Nanobody design against an Actinomycetes NAD-binding protein

The target, an NAD-binding protein from Actinomycetes or possibly one domain of it: MDAATGKLLANLALGVTLQGLVEALRLGRANGLDAAAVLGLLEGTGLGAIAGMKGPSITDGTFGDTQFSADLLAKDARLMLRSTPDPLPAVTALLQSLTEAQRAGAGDDDIAVVTRPELG

The starting nanobody: QVQLQESGGGLVQAGGSLRLSCAASGYTGRFYQEGWYRQAPGKEREFVAAIIMGIFAFYADSVKGRFTISRDNAKNTVYLQMNSLKPEDTAVYYCAAKKTGGDDYDYWGQGTQVTVSS

Modelled complex:
Amino acid sequence: MDAATGKLLANLALGVTLQGLVEALRLGRANGLDAAAVLGLLEGTGLGAIAGMKGPSITDGTFGDTQFSADLLAKDARLMLRSTPDPLPAVTALLQSLTEAQRAGAGDDDIAVVTRPELG
Amino acid sequence: QVQLQESGGGLVQAGGSLRLSCAASGYTGRFYQEGWYRQAPGKEREFVAAIIMGIFAFYADSVKGRFTISRDNAKNTVYLQMNSLKPEDTAVYYCAAKKTGGDDYDYWGQGTQVTVSS
């Protein structure tokens, strides 16, 4: 396995856990929890790392200090989907969230921007 | 000014272990990607290992299973644990960091020599 495949899998792990965070925030909101409460409950879980990494941006509602853009992760998600004939349902869900951010004009924002619809 | 400084290189017998460190100064934010590269005399610099956002690691095939990259956020330091070293691992090892996504690394260290004797 070359470095390009390793990077693609690492970005898959990043993206899928980010999509998990989107859905955790959505589920939490439907059950009366704000973002800070959801992020706190995710500490020590399999989503703890992504919640800690993106928590400050989510809490502040700011996504313009881009570490990795929604556009770039969307490109990688499409590459993941082209790299196997088998379905990747979690990657497909991630790509939907990224595409919605792109349609909202946020393609140059950090990937955490996919959580913004859940912060209302 | 962001500066990367490698340490931990040296002479080791084949089968031995070394741990390289890369300390970052002049930047308290998080890098998107941190990595290790190496260059043997007369050869091009080659990829060894990288870690995305301090969490998601990947490796060159030649080192997979023997080397481990990790990060200590409190010390702002990236490590390369090198086990089962072989003479072909002999090289100058460089750390590199990228602030944001994209193709190029923004910062490079000066390098640390690793020499593996038979």

The site spans a helical stretch of the target from A3 to T17, a second helical patch around A49 and M53, and a loop carrying Q67 and F68, with the N-terminus at one edge. Residues are numbered sequentially along each chain, without an antibody scheme. Every structure here is a model, and every verdict on binding comes from a computed interface score rather than an experiment. Each trial is compared with the current lead, initially the starting nanobody.

Trial 1 is F56->D in CDR2, where the phenylalanine rests on the target's A10, A13 and L14. The variant is inferior by the score. It has no reliable placement on the target, probably because a short, charged side chain is costly to bury against a nonpolar helix face.

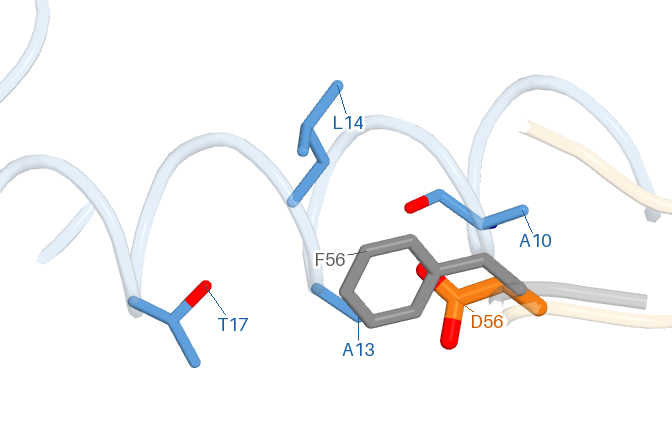
F56->D beside target A10, A13, L14 and T17, with the old side chain gray, the new one orange and target residues blue. The close-ups each come from a single predicted structure, whose polar contacts are dashed; a bond that most other predictions lack is treated as absent in the text.

Trial 2 combines I55->V + T100->L. The CDR2 isoleucine lies against target A49 and M53, and the CDR3 threonine against target Q67. By the score, the pair is inferior, and its binding position is uncertain. Valine may cover too little of the nonpolar patch, or leucine may suit the polar glutamine poorly, but the effects cannot be separated.

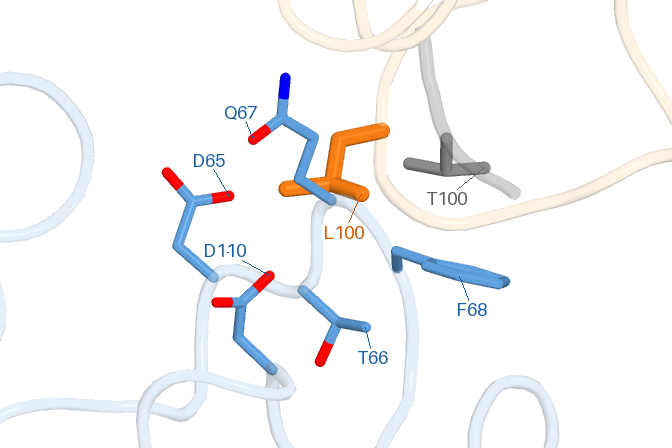
T100->L near target T66, Q67 and F68, with the variant overlaid on the earlier design's pose.

Trial 3 makes Y32->R in CDR1. The tyrosine hydrogen-bonds to target N11 and touches Q67 and F68. This design is inferior by the score, with no dependable model of the complex. In this setting, losing the ring and its hydrogen bond may cost more than arginine can return.

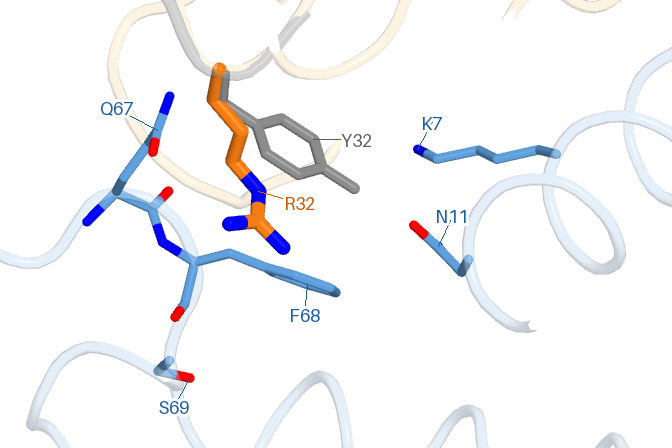
Y32->R near target K7, N11, Q67 and F68, superimposed on the earlier design's pose.

In trial 4, M53->W replaces the binder's CDR2 methionine, which sits among the target's L14, M53, Q67 and F68. The score rates the result inferior. No trustworthy pose emerges, and a plausible reason is that the rigid indole is too large for a space bordered by all three parts of the site.

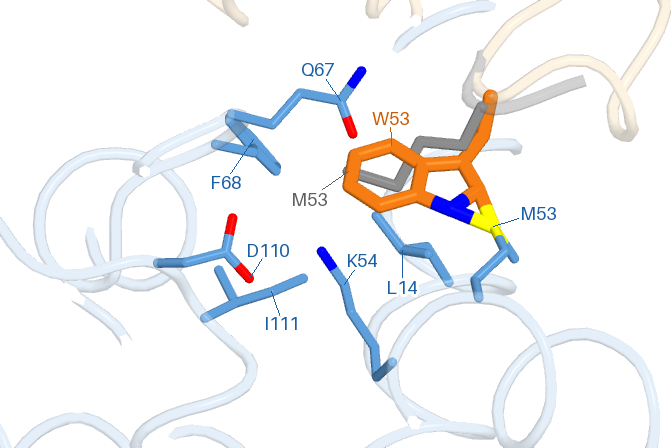
Binder M53->W among target L14, M53, K54, Q67 and F68.

Trial 5 is F58->L in CDR2, at a ring lying along target A3, G6 and K7. Leucine is inferior by the score and leaves the docking unresolved. Alanine and glycine expose a shallow helix surface, which a flat ring probably covers better than a smaller, branched side chain.

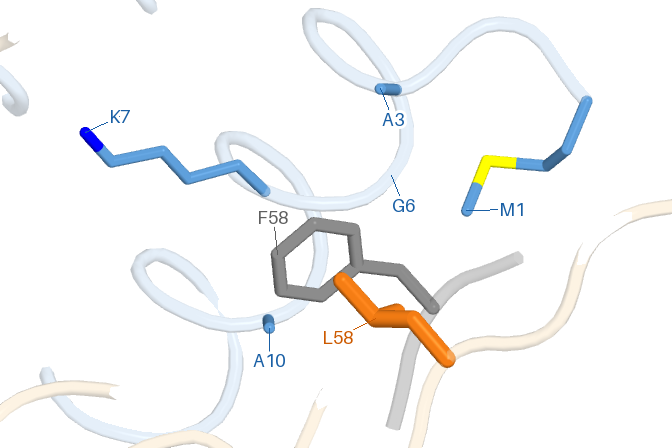
F58->L against target A3, G6, K7 and A10.

Trial 6 pairs I52->L + F58->Y in CDR2. The isoleucine only grazes target K7, A10, N11 and L14, while the phenylalanine covers A3, G6 and K7. The combination is superior by the score and becomes the current lead. L52 now sits firmly against target A10, N11 and L14, and Y58 meets G6, K7 and A10, although the binder's D61 loses its hydrogen bond to the backbone of target M1. Closer packing around A10 may explain the gain, but neither substitution can take the credit alone.

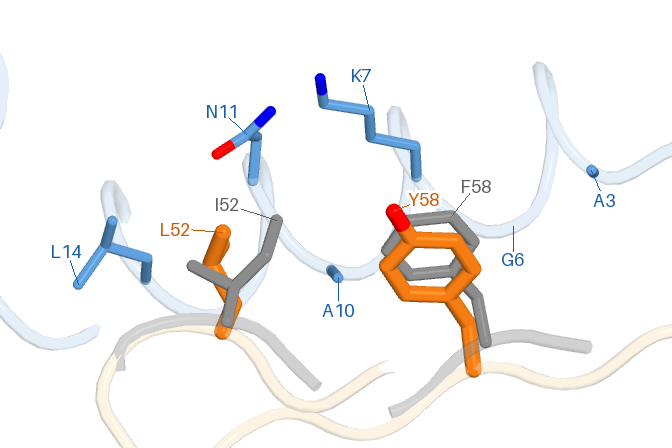
I52->L + F58->Y along target A3, G6, K7, A10, N11 and L14.

Trial 7 tests Y58->H, changing the ring that contacts target G6, K7 and A10. Histidine is far inferior by the score, and the nanobody cannot be placed with confidence. Aromatic character alone seems insufficient, perhaps because the smaller, more polar imidazole covers the helix poorly.

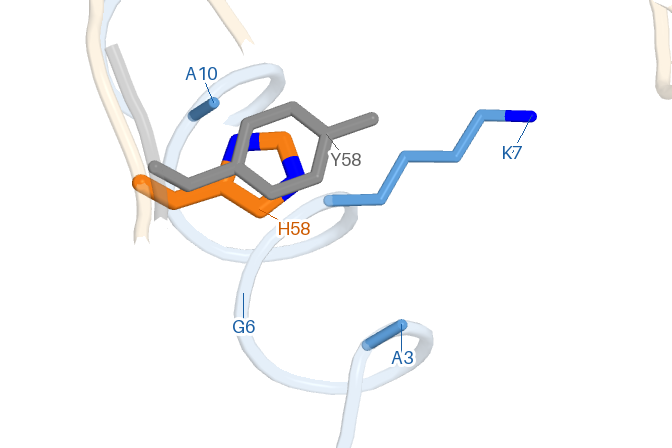
Y58->H beside target A3, G6, K7 and A10.

Trial 8 applies R30->L + Y58->M. The CDR1 arginine touches target M53 and hydrogen-bonds to Q67 through its backbone, while the tyrosine lies over G6, K7 and A10. The score marks this variant far inferior, and no credible binding mode is found. Losing the flat ring at 58 would fit the leucine result there, though the change at 30 may also contribute.

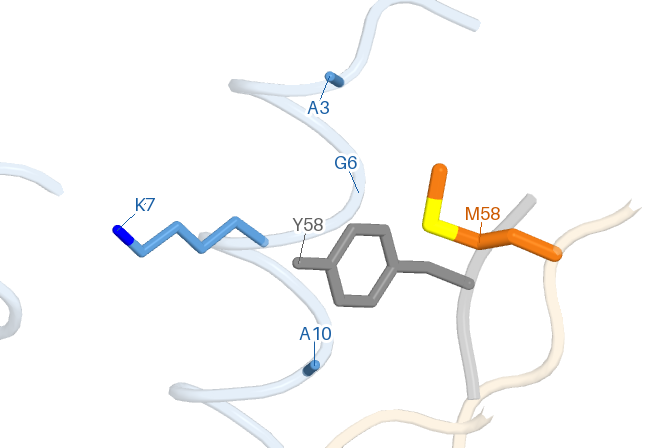
Y58->M beside target A3, G6, K7 and A10.

Trial 9 is G101->P in CDR3, where glycine forms a backbone-to-backbone hydrogen bond with target Q67. Proline proves far inferior by the score. The modelled placement is unreliable. Proline lacks an amide hydrogen and restricts the backbone, so it could disrupt that bond or the loop shape that supports it.

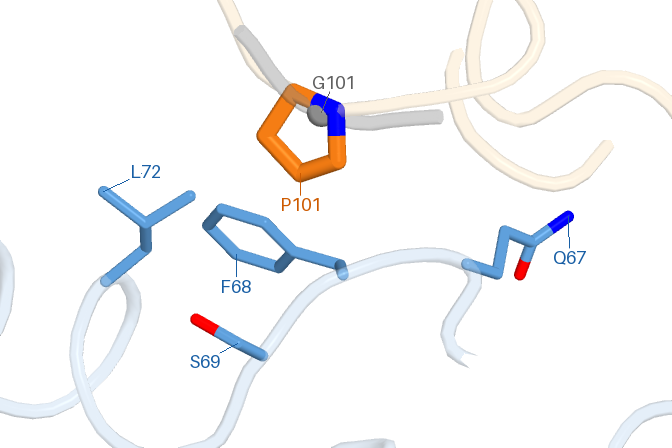
G101->P near target Q67, F68, S69 and L72, laid over the earlier design's pose.

Trial 10 makes F31->T in CDR1, at a residue that hydrogen-bonds to target Q67 through its main chain. The two designs are about level by the score, so the current lead keeps F31. Threonine preserves the bond, suggesting that the backbone matters more here than the ring. The binder's R30 loses its contacts with target M53 and Q67, and T100 loses its contact with Q67, at no evident net cost.

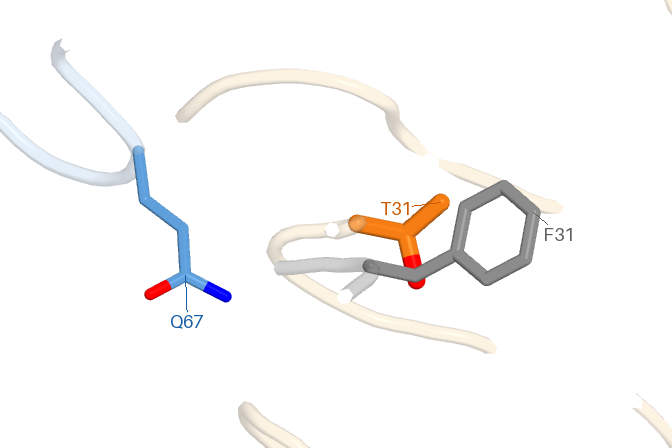
F31->T next to target Q67.

Trial 11 joins I55->G + Y58->F, altering the isoleucine on target A49 and M53 and the tyrosine on G6, K7 and A10. By the score, the result is far inferior, and its position on the target is poorly defined. Glycine removes a whole nonpolar side chain and loosens CDR2, which could account for the loss. The value of the tyrosine hydroxyl therefore remains open.

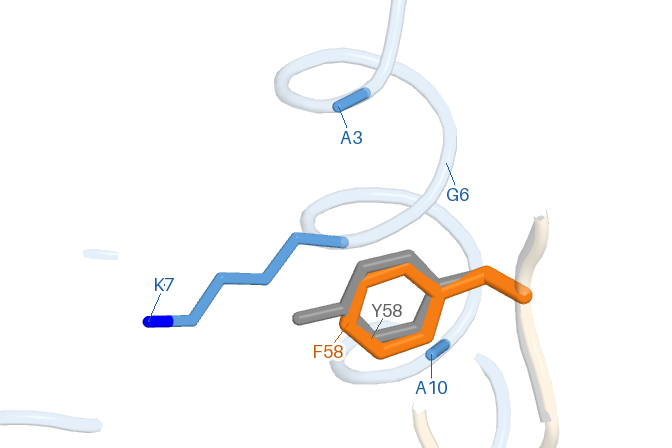
Y58->F near target A3, G6, K7 and A10, shown on the earlier design's pose.

Trial 12 is Y58->N + G101->Y. The original tyrosine covers target G6, K7 and A10, and the glycine pairs with the backbone of Q67. This variant is far inferior by the score and yields no convincing complex. Asparagine gives up the broad ring, while a tyrosine at 101 may crowd the target loop, and either could be responsible.

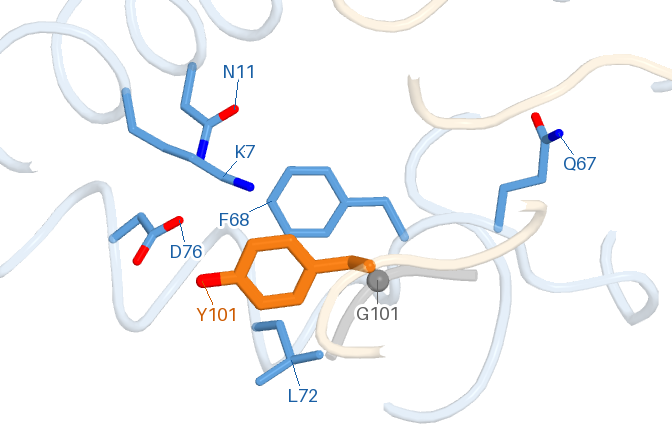
G101->Y near target K7, N11, Q67, F68, L72 and D76.

Trial 13 returns to Y32->R, now with L52 and Y58 present. In the current lead, the tyrosine touches only target F68. The substitution is superior by the score and is carried forward. R32 lies against target F68 and L72. Elsewhere, the binder's L52 gains contact with F68 and T100 with T66, R30 trades its M53 contact and backbone bond for packing against Q67, and G101 loses its bond to Q67.

The long arginine side chain plausibly helps by reaching L72. The contrast with trial 3 may arise because Y32 no longer has a hydrogen bond to target N11 to give up. A substitution rejected in one background can be worth retesting after nearby residues change.

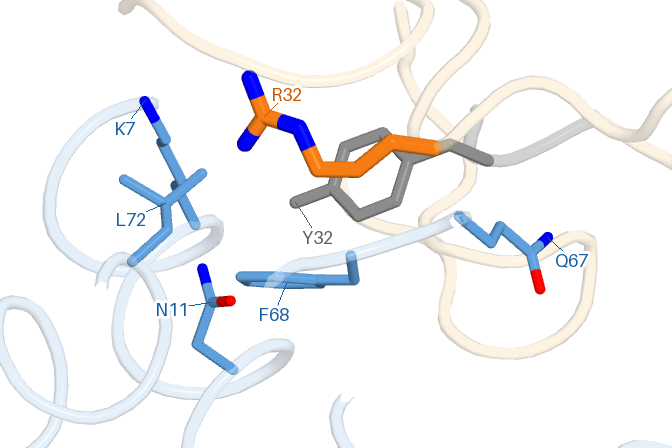
Y32->R among target K7, N11, Q67, F68 and L72.

Trial 14 tests I55->T alone, at the contact with target A49 and M53. Threonine is inferior by the score. It only brushes M53 and no longer reaches A49, suggesting that this patch needs more hydrocarbon than a short, polar side chain supplies. The valine and glycine variants agree, although both carry a second substitution.

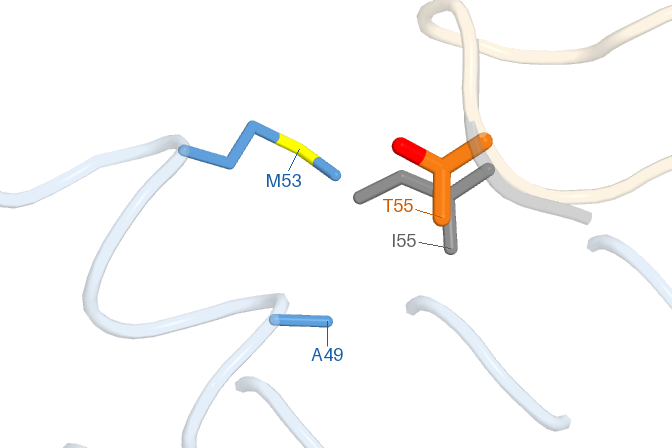
I55->T facing target A49 and M53.

Trial 15 is M53->I in the binder, whose methionine contacts the target's L14, M53, Q67 and F68. The score finds isoleucine superior, making this the current lead. I53 retains L14, Q67 and F68 but gives up target M53. The binder's D61 moves from target M1 to D2, and L52 loses F68. These contacts do not explain the gain, though a compact, less flexible side chain may fit more easily, consistent with the tryptophan result.

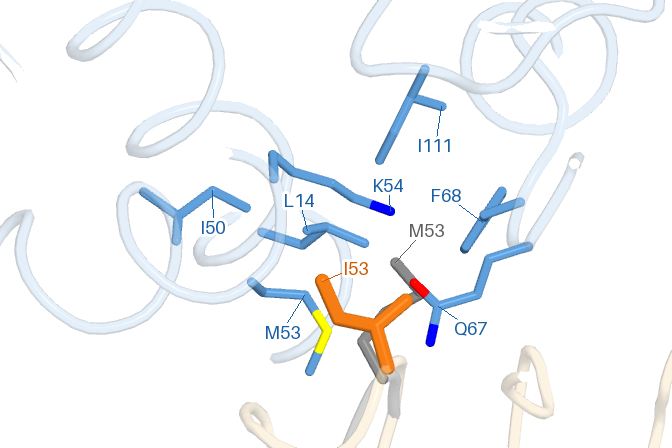
Binder M53->I among target L14, I50, M53, K54, Q67 and F68.

Trial 16 restores two starting residues with L52->I + I53->M. The leucine touches target A10 and N11, and the isoleucine touches L14, Q67 and F68. The reversion is inferior by the score, so L52 and I53 stay. I52 adds target F68, and the methionine adds target M53, K54 and I111, so wider contact need not mean a better predicted interface. The return to methionine could explain the loss by itself, leaving the separate worth of L52 unsettled.

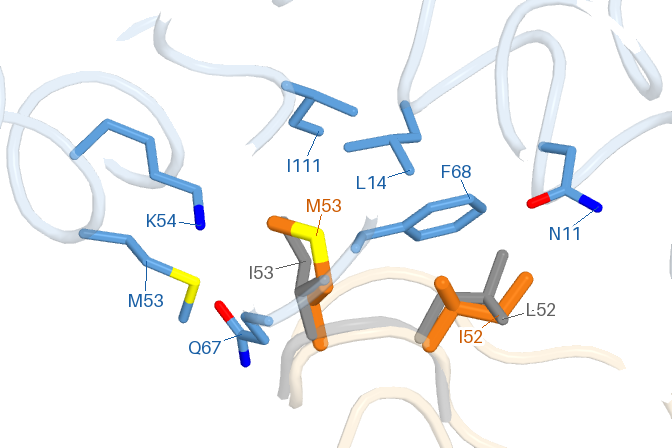
L52->I + I53->M near target N11, L14, M53, K54, Q67 and F68.

The best design overall comes from trial 15 and carries Y32->R + I52->L + M53->I + F58->Y. It is far superior to the start by the score, and its predicted interface is moderately confident.

Its sequence: QVQLQESGGGLVQAGGSLRLSCAASGYTGRFRQEGWYRQAPGKEREFVAAILIGIFAYYADSVKGRFTISRDNAKNTVYLQMNSLKPEDTAVYYCAAKKTGGDDYDYWGQGTQVTVSS

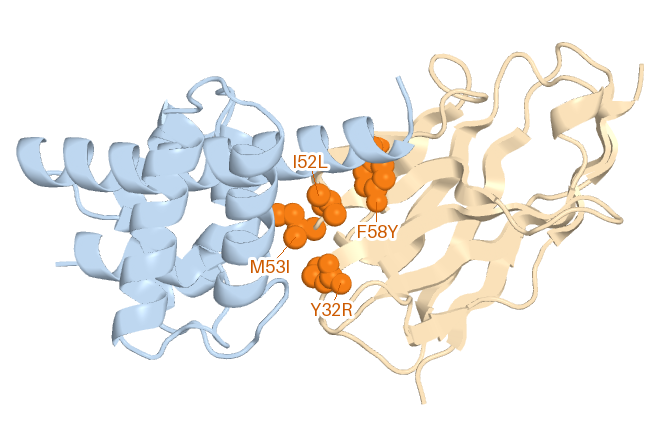
The whole final complex, with the target pale blue, the binder pale orange and side chains that differ from the start as orange spheres.

The predictions favor a largely nonpolar CDR2 fitted to the target's helices. That means F56 over target A10, A13 and L14, a full-sized hydrophobic residue such as I55 over A49 and M53, and a compact I53 between L14 and the Q67 and F68 loop. The shallow surface at target G6, K7 and A10 appears to want a broad ring at binder position 58, with tyrosine and L52 supported as a pair.

At the target loop, the models favor R32 reaching F68 and L72, a benefit seen only with L52 and Y58 present. Binder position 31 bonds to Q67 through its backbone and accepts phenylalanine or threonine. Glycine is the safest choice at 101, although its backbone bond is absent from the final model. The binder's R30 and K98 sit near the like charges of target K54 and K7, and no trial isolates their effect.

The predictions argue against aspartate at binder position 56, a smaller or polar residue at 55, tryptophan at 53, leucine or histidine at 58, and proline at 101.